The binder covers a helical face of Endodeoxyribonuclease I, where nonpolar side chains lie among lysines and an arginine, and reaches onto the neighbouring loops. It is a 65-residue minibinder that meets this surface with its third and fourth helices and the loop between them.

Target sequence: MAIKPKSTQMFRQKFKRVQISKSVFLKSGLEEVVYNCLNKNKCTFVYEGIKITFTSPEQKKTYTPDFPVSNSNIIIETKGQFNSADRKKMKLIKLQNPKLDIRFIFSNSKSKIGKKSKTTYGKWCEMFGFKYHCVQSTKKEIPDEWLKEIKEIQNGKTRN

Starting binder: MEEIIEKLSKVLNKKQKKEFDKIMKKGPTLESLLQLFIKVVSEIDDDFPTDDYVELHRLFTKALQ

A model of the two together, with the target as the first chain:
Amino acid sequence: MAIKPKSTQMFRQKFKRVQISKSVFLKSGLEEVVYNCLNKNKCTFVYEGIKITFTSPEQKKTYTPDFPVSNSNIIIETKGQFNSADRKKMKLIKLQNPKLDIRFIFSNSKSKIGKKSKTTYGKWCEMFGFKYHCVQSTKKEIPDEWLKEIKEIQNGKTRN
Amino acid sequence: MEEIIEKLSKVLNKKQKKEFDKIMKKGPTLESLLQLFIKVVSEIDDDFPTDDYVELHRLFTKALQ
């Protein structure tokens, strides 16, 4: 019987790139579960299909979101680790693109931001105004509320 | 904007405070204060965010939306 990766058991194995189609390679098993969940719920998105600019003090840089949700300002980012460089980048992006609705999906949102820090990834998100979700504690890849919201936006019902 | 100015003055190093004083002399705008705060964010140790810093980030993001 072949062992099939599942959201919970993927964190016990080394992550590999996942080919979904001839032209789409995912960077992790967490991305695979989120990718499949969005498609299963008929949410449209373009995996790593847009670039967003921001400045660091010394040069202009670009950011490629994991899952920019089509016809919306919603961006879903998946994170197994969320290090200091990542957090600084996301703060700068949000400051310079405040209308983006950037949401994190963590393997474990209770992980600490630093070895001596009491602040978890989740708490950090609360501090800086990012919505977030934890796969490990909820056993859900994406919150049902987010999926409902996305589907409503993409069906155009909120405008009528 | 008064609250942004107040809190920004509390999180600056010496070099940034000189830039802040120059901005205040020329007449502050949300954009000029934002450009200064971008420098602050780039230089801060994110492992121990302070309350003033966190609230300042919130104030800017709200004001800019």
């Amino acid at each position: 019987m072949a062992i099939k990766p599942k959201s919970t058991q993927m964190f016990r194995q080394k992550f590999k790139r996942v080919q979904i189609s001839k032209s789409v390679f995912l960077k992790s098993g967490l991305e695979e579960v989120v990718y499949n969940c969005l498609n299963k719920n008929k949410c449209t998105f373009v995996y790593e299909g847009i670039k967003i600019t921001f400045t660091s003090p010394e040069q202009k840089k670009t950011y490629t979101p994991d899952f920019p949700v089509s016809n919306s300002n919603i961006i879903i980012e998946t994170k197994g680790q969320f290090n200091s460089a990542d957090r600084k980048k996301m703060k700068l992006i949000k400051l310079q693109n405040p209308k983006l609705d950037i949401r994190f999906i963590f393997s474990n949102s209770k992980s600490k931001i630093g070895k001596k820090s009491k602040t978890t990834y989740g708490k950090w998100c609360e501090m800086f105004g990012f919505k977030y979700h934890c796969v490990q504690s909820t056993k859900k890849e994406i919150p049902d509320e987010w999926l409902k919201e996305i589907k409503e936006i993409q069906n155009g019902k909120t405008r009528n | 904007m008064e609250e942004i100015i107040e809190k920004l003055s509390k999180v600056l190093n010496k070099k940034q405070k000189k830039e802040f004083d120059k901005i205040m002399k020329k007449g502050p705008t949300l954009e000029s204060l934002l450009q200064l705060f971008i420098k602050v964010v780039s230089e801060i140790d994110d492992d121990f965010p302070t309350d003033d810093y966190v609230e300042l980030h919130r104030l800017f993001t709200k004001a800019l939306q």

All structures and outcomes here come from computation, not from measurement. Each candidate is built from the incumbent, the best design so far, and compared with it.

## Candidate 1: L34Y+V41Y

On binder helix 3, Leu34 rests against target Leu95, and Val41 against target Lys91 and Leu92. With tyrosine at both positions, predicted binding is reduced, and the starting design stays. No reliable pose emerges, so contacts cannot explain the loss.

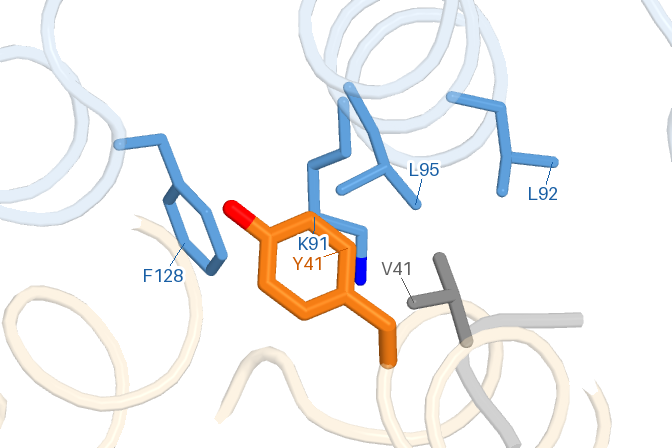
V41Y near target Lys91, Leu92, Leu95 and Phe128, with the old side chain gray, the new one orange and target residues blue. These views use one predicted model apiece and draw its polar contacts as dashes; the text goes by what most predictions agree on, which may be fewer bonds.

## Candidate 2: L34Q

A polar amide replaces binder Leu34, which touches target Leu95. Predicted binding is essentially unchanged, and leucine stays. Gln34 only grazes target Leu95 and Gln96, suggesting that the leucine's contact contributes little.

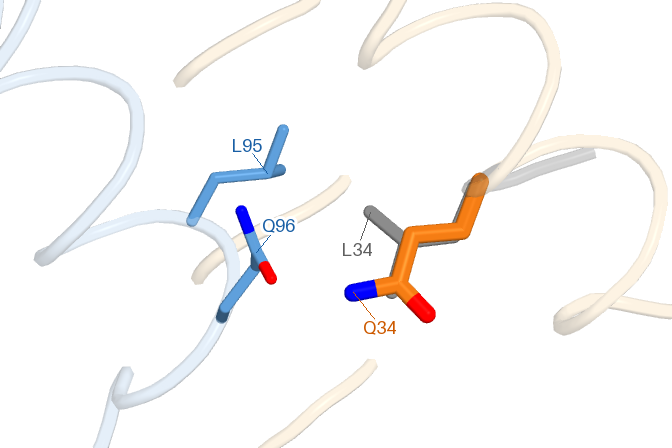
L34Q beside target Leu95 and Gln96.

## Candidate 3: S42V

Binder Ser42, on helix 3, touches target Pro57 and hydrogen-bonds through its backbone to target Lys88. Valine ranks about the same and is not adopted. It keeps both contacts and adds target Leu92, while binder Asp46 loses its packing against target Trp124. The serine hydroxyl appears dispensable, as fits a bond made by the backbone.

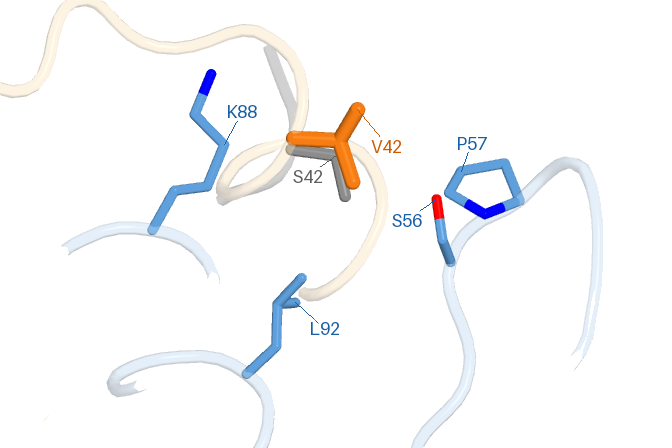
S42V with target Ser56, Pro57, Lys88 and Leu92.

## Candidate 4: T61V

On binder helix 4, Thr61 lies against target Lys94 and Leu95. Predicted affinity rises with valine, and T61V enters the incumbent. Val61 keeps both neighbours and also reaches target Pro98. Exchanging a hydroxyl for a methyl preserves the branched shape and probably suits this patch of leucine, proline and lysine carbons better.

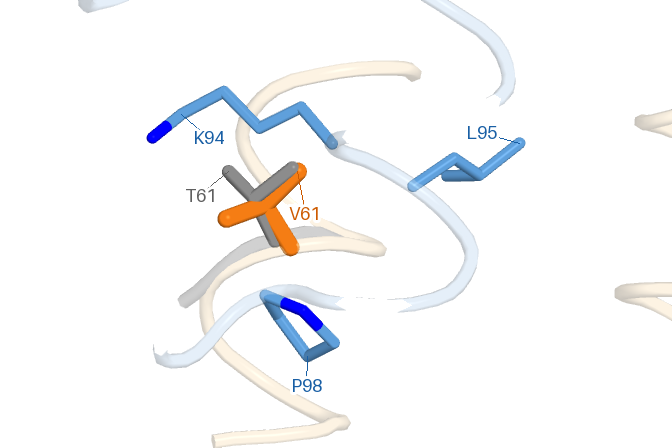
T61V among target Lys94, Leu95 and Pro98.

## Candidate 5: V41Y

Binder Val41, seated against target Lys91 and Leu92, becomes tyrosine, this time as a lone change. Computed binding goes down, so valine remains. The ring adds target Leu95, and binder Asp46 now meets target Lys88, but two hydrogen bonds disappear: binder Ser42 to target Lys88, and binder His57 to the backbone of target Lys91. The bulkier side chain may push the surfaces out of register.

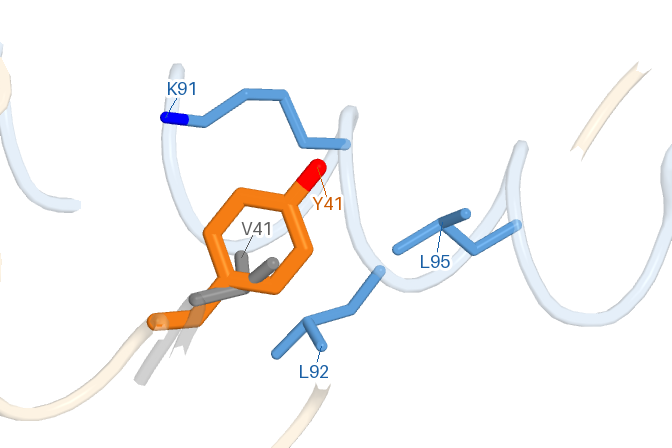
V41Y with target Lys91, Leu92 and Leu95.

## Candidate 6: H57F+L64N

On helix 4, binder His57 hydrogen-bonds to the backbone of target Lys91 and contacts that residue, Lys94 and Phe128. Binder Leu64 touches target Pro98. The candidate ranks higher and becomes the incumbent.

Phe57 gives up the hydrogen bond but keeps the packing and extends it to target Leu95. Asn64 stays against Pro98 and bonds to the Leu95 backbone. Elsewhere, binder Ile38 leaves target Leu92, and binder Gln65 loses a bond to the Pro98 backbone. The gain could come from the more hydrophobic ring, the new hydrogen bond or both.

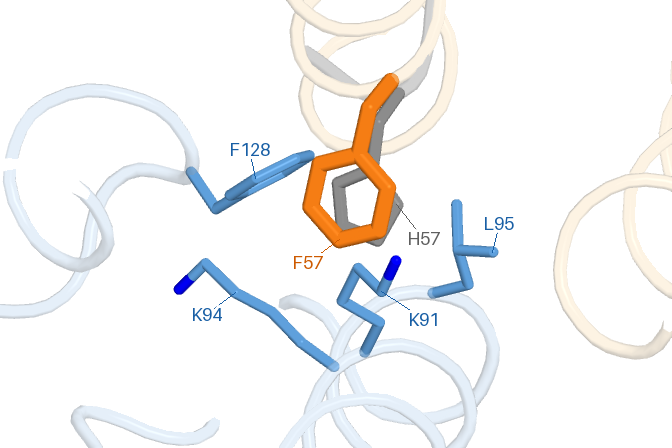
H57F among target Lys91, Lys94, Leu95 and Phe128.

## Candidate 7: L34F+Q35D

Binder Leu34 touches target Leu95, while its helix 3 neighbour Gln35 has no lasting contact. Predicted binding is improved, and both changes carry forward. Phe34 spans target Leu95 and Gln96, and binder Ile38 gains target Leu92 and Leu95. Broader nonpolar packing is a plausible cause. Asp35 has no steady partner either, but its charge could favor this lysine-rich surface from a distance, so the credit remains unassigned.

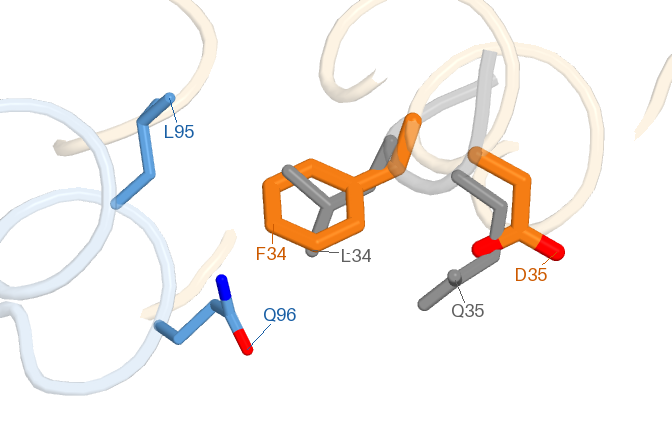
L34F+Q35D with target Leu95 and Gln96.

## Candidate 8: V54M+N64M

On helix 4, binder Val54 covers target Met127 and Phe128, while Asn64 bonds to the backbone of target Leu95 and touches Pro98. Predicted affinity falls sharply, and the incumbent stands. Met54 retains only Met127, Met64 merely brushes Leu95 and Pro98, and binder Arg58 loses its bond to the backbone of target Glu126. Long, flexible side chains may fit poorly at either site.

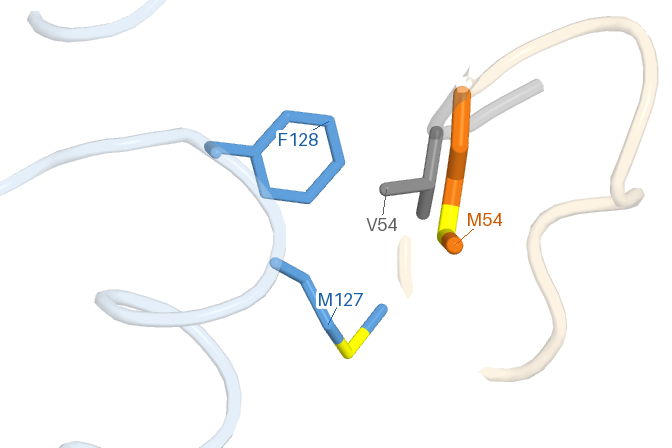
V54M beside target Met127 and Phe128.

## Candidate 9: Y53D+F57G

Both of these helix 4 rings contact target Phe128. Binder Tyr53 also hydrogen-bonds to target Lys91, and Phe57 lies against target Lys91, Lys94 and Leu95. The pair of changes ranks far lower and is dropped. Asp53 has no stable contact, Gly57 scarcely reaches Leu95, and contacts along helix 3 rearrange. Removing both rings probably hollows out the interface, and glycine may also loosen the helix.

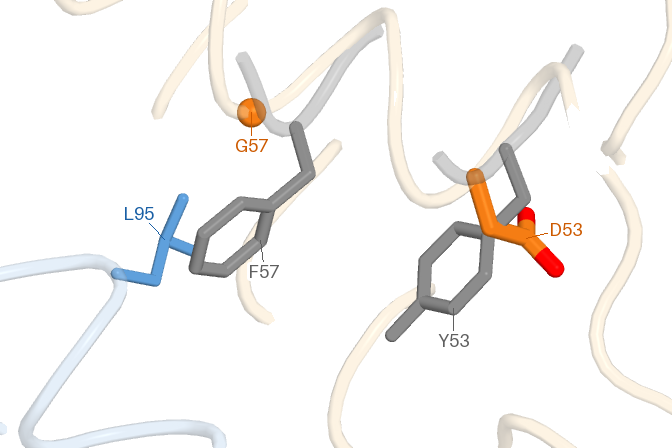
Y53D+F57G near target Leu95, with the old binder laid onto the new pose.

## Candidate 10: V41Q

In the incumbent, binder Val41 nestles among target Lys91, Leu92 and Leu95. Glutamine is expected to hurt greatly and is not kept. It bonds to the backbone of target Lys88 but loses Leu95. Binder Ser42 loses its own bond to Lys88, and binder Ile38 leaves target Leu95 and Gln96. Together with V41Y, this suggests that the site suits a compact, nonpolar side chain.

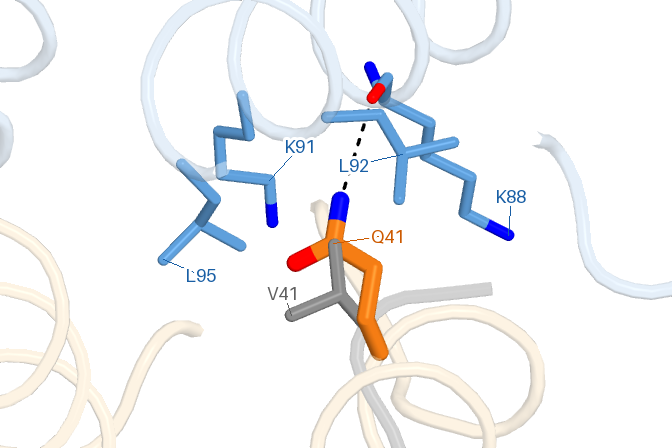
V41Q with target Lys88, Lys91, Leu92 and Leu95.

## Candidate 11: D47F+Q65F

In the binder's loop, Asp47 forms a salt bridge with target Arg87 and a backbone hydrogen bond to target Ser117. The binder's terminal Gln65 touches target Pro98. Computed binding goes down steeply, leaving the incumbent in place. Phe47 keeps the backbone bond and meets target Ile113 and Gly114, but the salt bridge is gone. Phe65 only skims target Pro98 and Lys99, and binder Asn64 loses its hydrogen bond. Lost charge pairing likely contributes, though either change could be responsible.

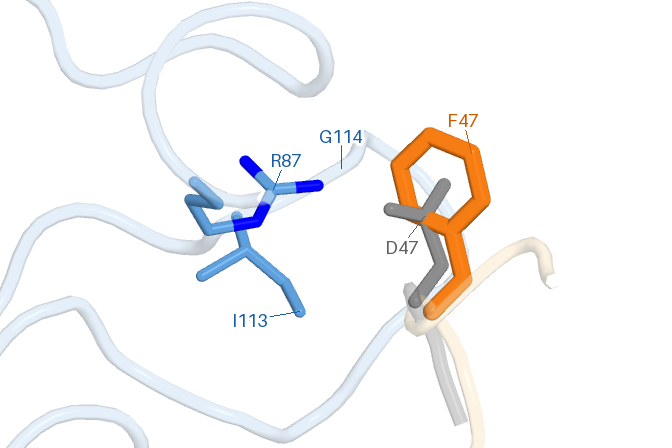
D47F with target Arg87, Ile113 and Gly114.

## Candidate 12: D47Y+V54D

Binder Asp47 engages target Arg87 and Ser117, and binder Val54 sits on target Met127 and Phe128. Predicted binding is greatly reduced, and neither change is kept. The pose is too uncertain to read contacts from. On chemical grounds, removing a salt bridge and placing a charge against a hydrophobic patch could both be costly.

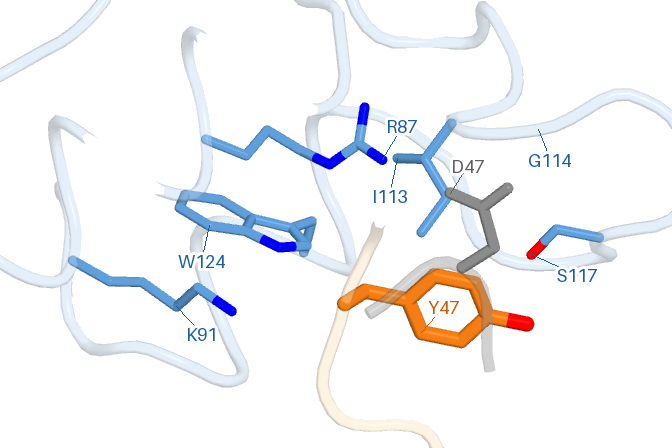
D47Y laid onto the earlier design's pose, near target Arg87, Lys91, Ser117 and Trp124.

## Candidate 13: D47Q+F57E

These changes neutralize binder Asp47, the partner of target Arg87, and put an acid where binder Phe57 meets target Lys91, Lys94, Leu95 and Phe128. The candidate ranks far below the incumbent, which stays. The pose shifts, leaving Gln47 in faint contact with target Met127. Glu57 touches Leu95 and forms a salt bridge with Lys94, which apparently cannot make up for the lost ring packing and Arg87 pairing.

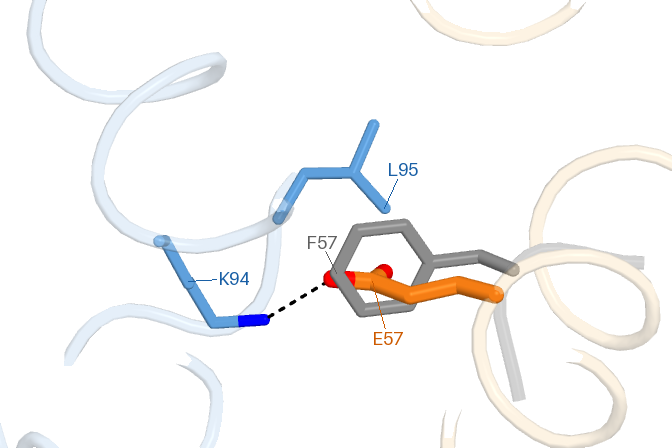
F57E with target Lys94 and Leu95, the old binder laid onto the new pose.

## Candidate 14: F34A+R58K

Binder Phe34 covers target Leu95 and Gln96, while Arg58, on helix 4, bonds to the backbones of target Glu126 and Met127. Predicted affinity falls, and the incumbent holds. Ala34 makes no lasting contact, and Lys58 only grazes Met127. Alanine is probably too short, and lysine may fail to mimic arginine's forked set of hydrogen-bond donors, but their effects are not separated.

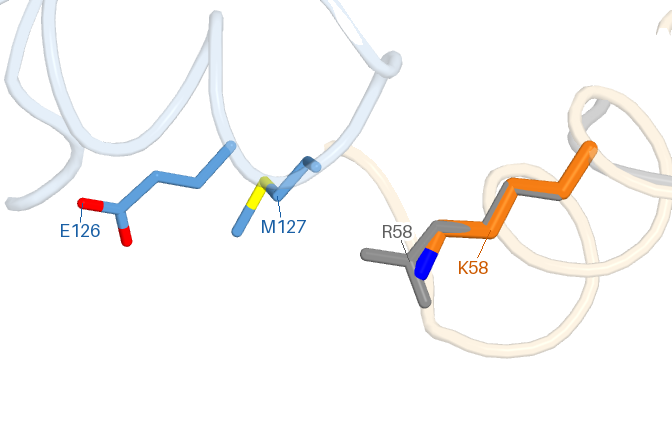
R58K beside target Glu126 and Met127.

## Candidate 15: D46W+Q65F

From the binder's loop, Asp46 forms salt bridges with target Arg87 and Lys91 and hydrogen-bonds to target Trp124. Binder Gln65 rests on target Pro98. Together the changes are expected to hurt severely, and they are set aside. Trp46 and Phe65 make only glancing contact with Lys91 and Pro98 respectively, and binder Asp47 and Asn64 lose their hydrogen bonds. Losing a well-connected carboxylate is a likely cause, although Q65F appears in candidate 11 too and may share the blame.

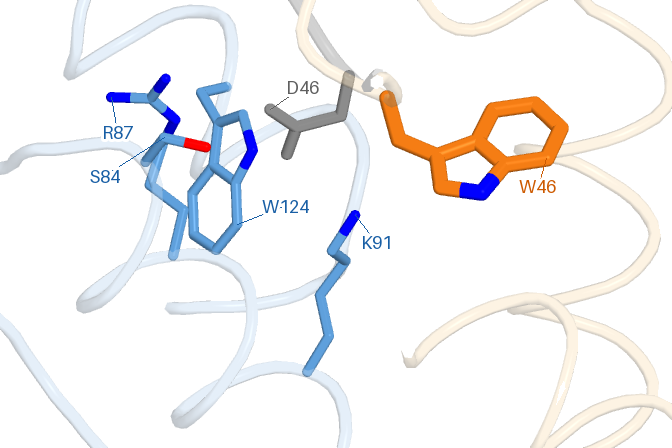
D46W among target Ser84, Arg87, Lys91 and Trp124.

## Candidate 16: P49M+F57I

Binder Pro49, in the loop, lies on target Met127 and Phe128, and binder Phe57 on target Lys91, Lys94, Leu95 and Phe128. Computed binding goes far down, and the incumbent remains. Met49 keeps proline's partners, Ile57 loses Lys94, and binder Asp47 and Phe48 lose contacts with the target loop at Lys116 and Ser117. Proline's rigidity may hold the binder's loop in shape, and isoleucine may cover less surface than the ring.

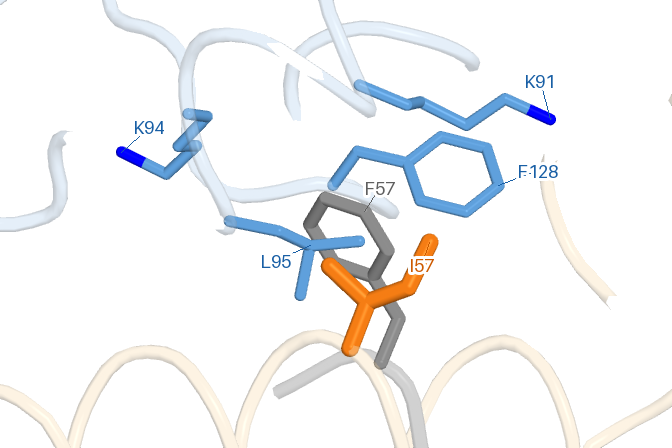
F57I among target Lys91, Lys94, Leu95 and Phe128.

## What the predictions favor

The best design is candidate 7, which carries L34F+Q35D+H57F+T61V+L64N. It ranks far higher than the start, and its interface is predicted with confidence.

Final binder: MEEIIEKLSKVLNKKQKKEFDKIMKKGPTLESLFDLFIKVVSEIDDDFPTDDYVELFRLFVKANQ

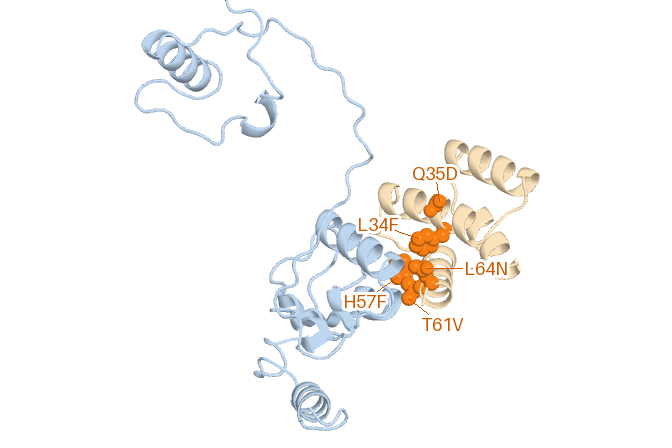
The final complex, with the target pale blue, the binder pale orange and side chains that differ from the start as orange spheres.

The predictions favor a nonpolar cover over target Leu92, Leu95, Met127 and Phe128. On the binder, the clearest evidence supports compact valines at positions 41 and 61, each tested alone. Paired changes support phenylalanine at 34 and 57, along with Pro49, Tyr53 and Val54. Binder Phe37 and Ile38 add to this cover but are untested, and position 42 accepts serine or valine.

Around that cover, the favored design places binder Asp46 and Asp47 against the basic patch of target Arg87 and Lys91, while binder Arg58 and Asn64 hydrogen-bond to the target backbone. These preferences also rest on paired changes. The predictions argue against a bulky or polar residue at binder position 41, against removing the loop's acids or proline, and against replacing the rings and nonpolar face of helix 4 with acids or glycine.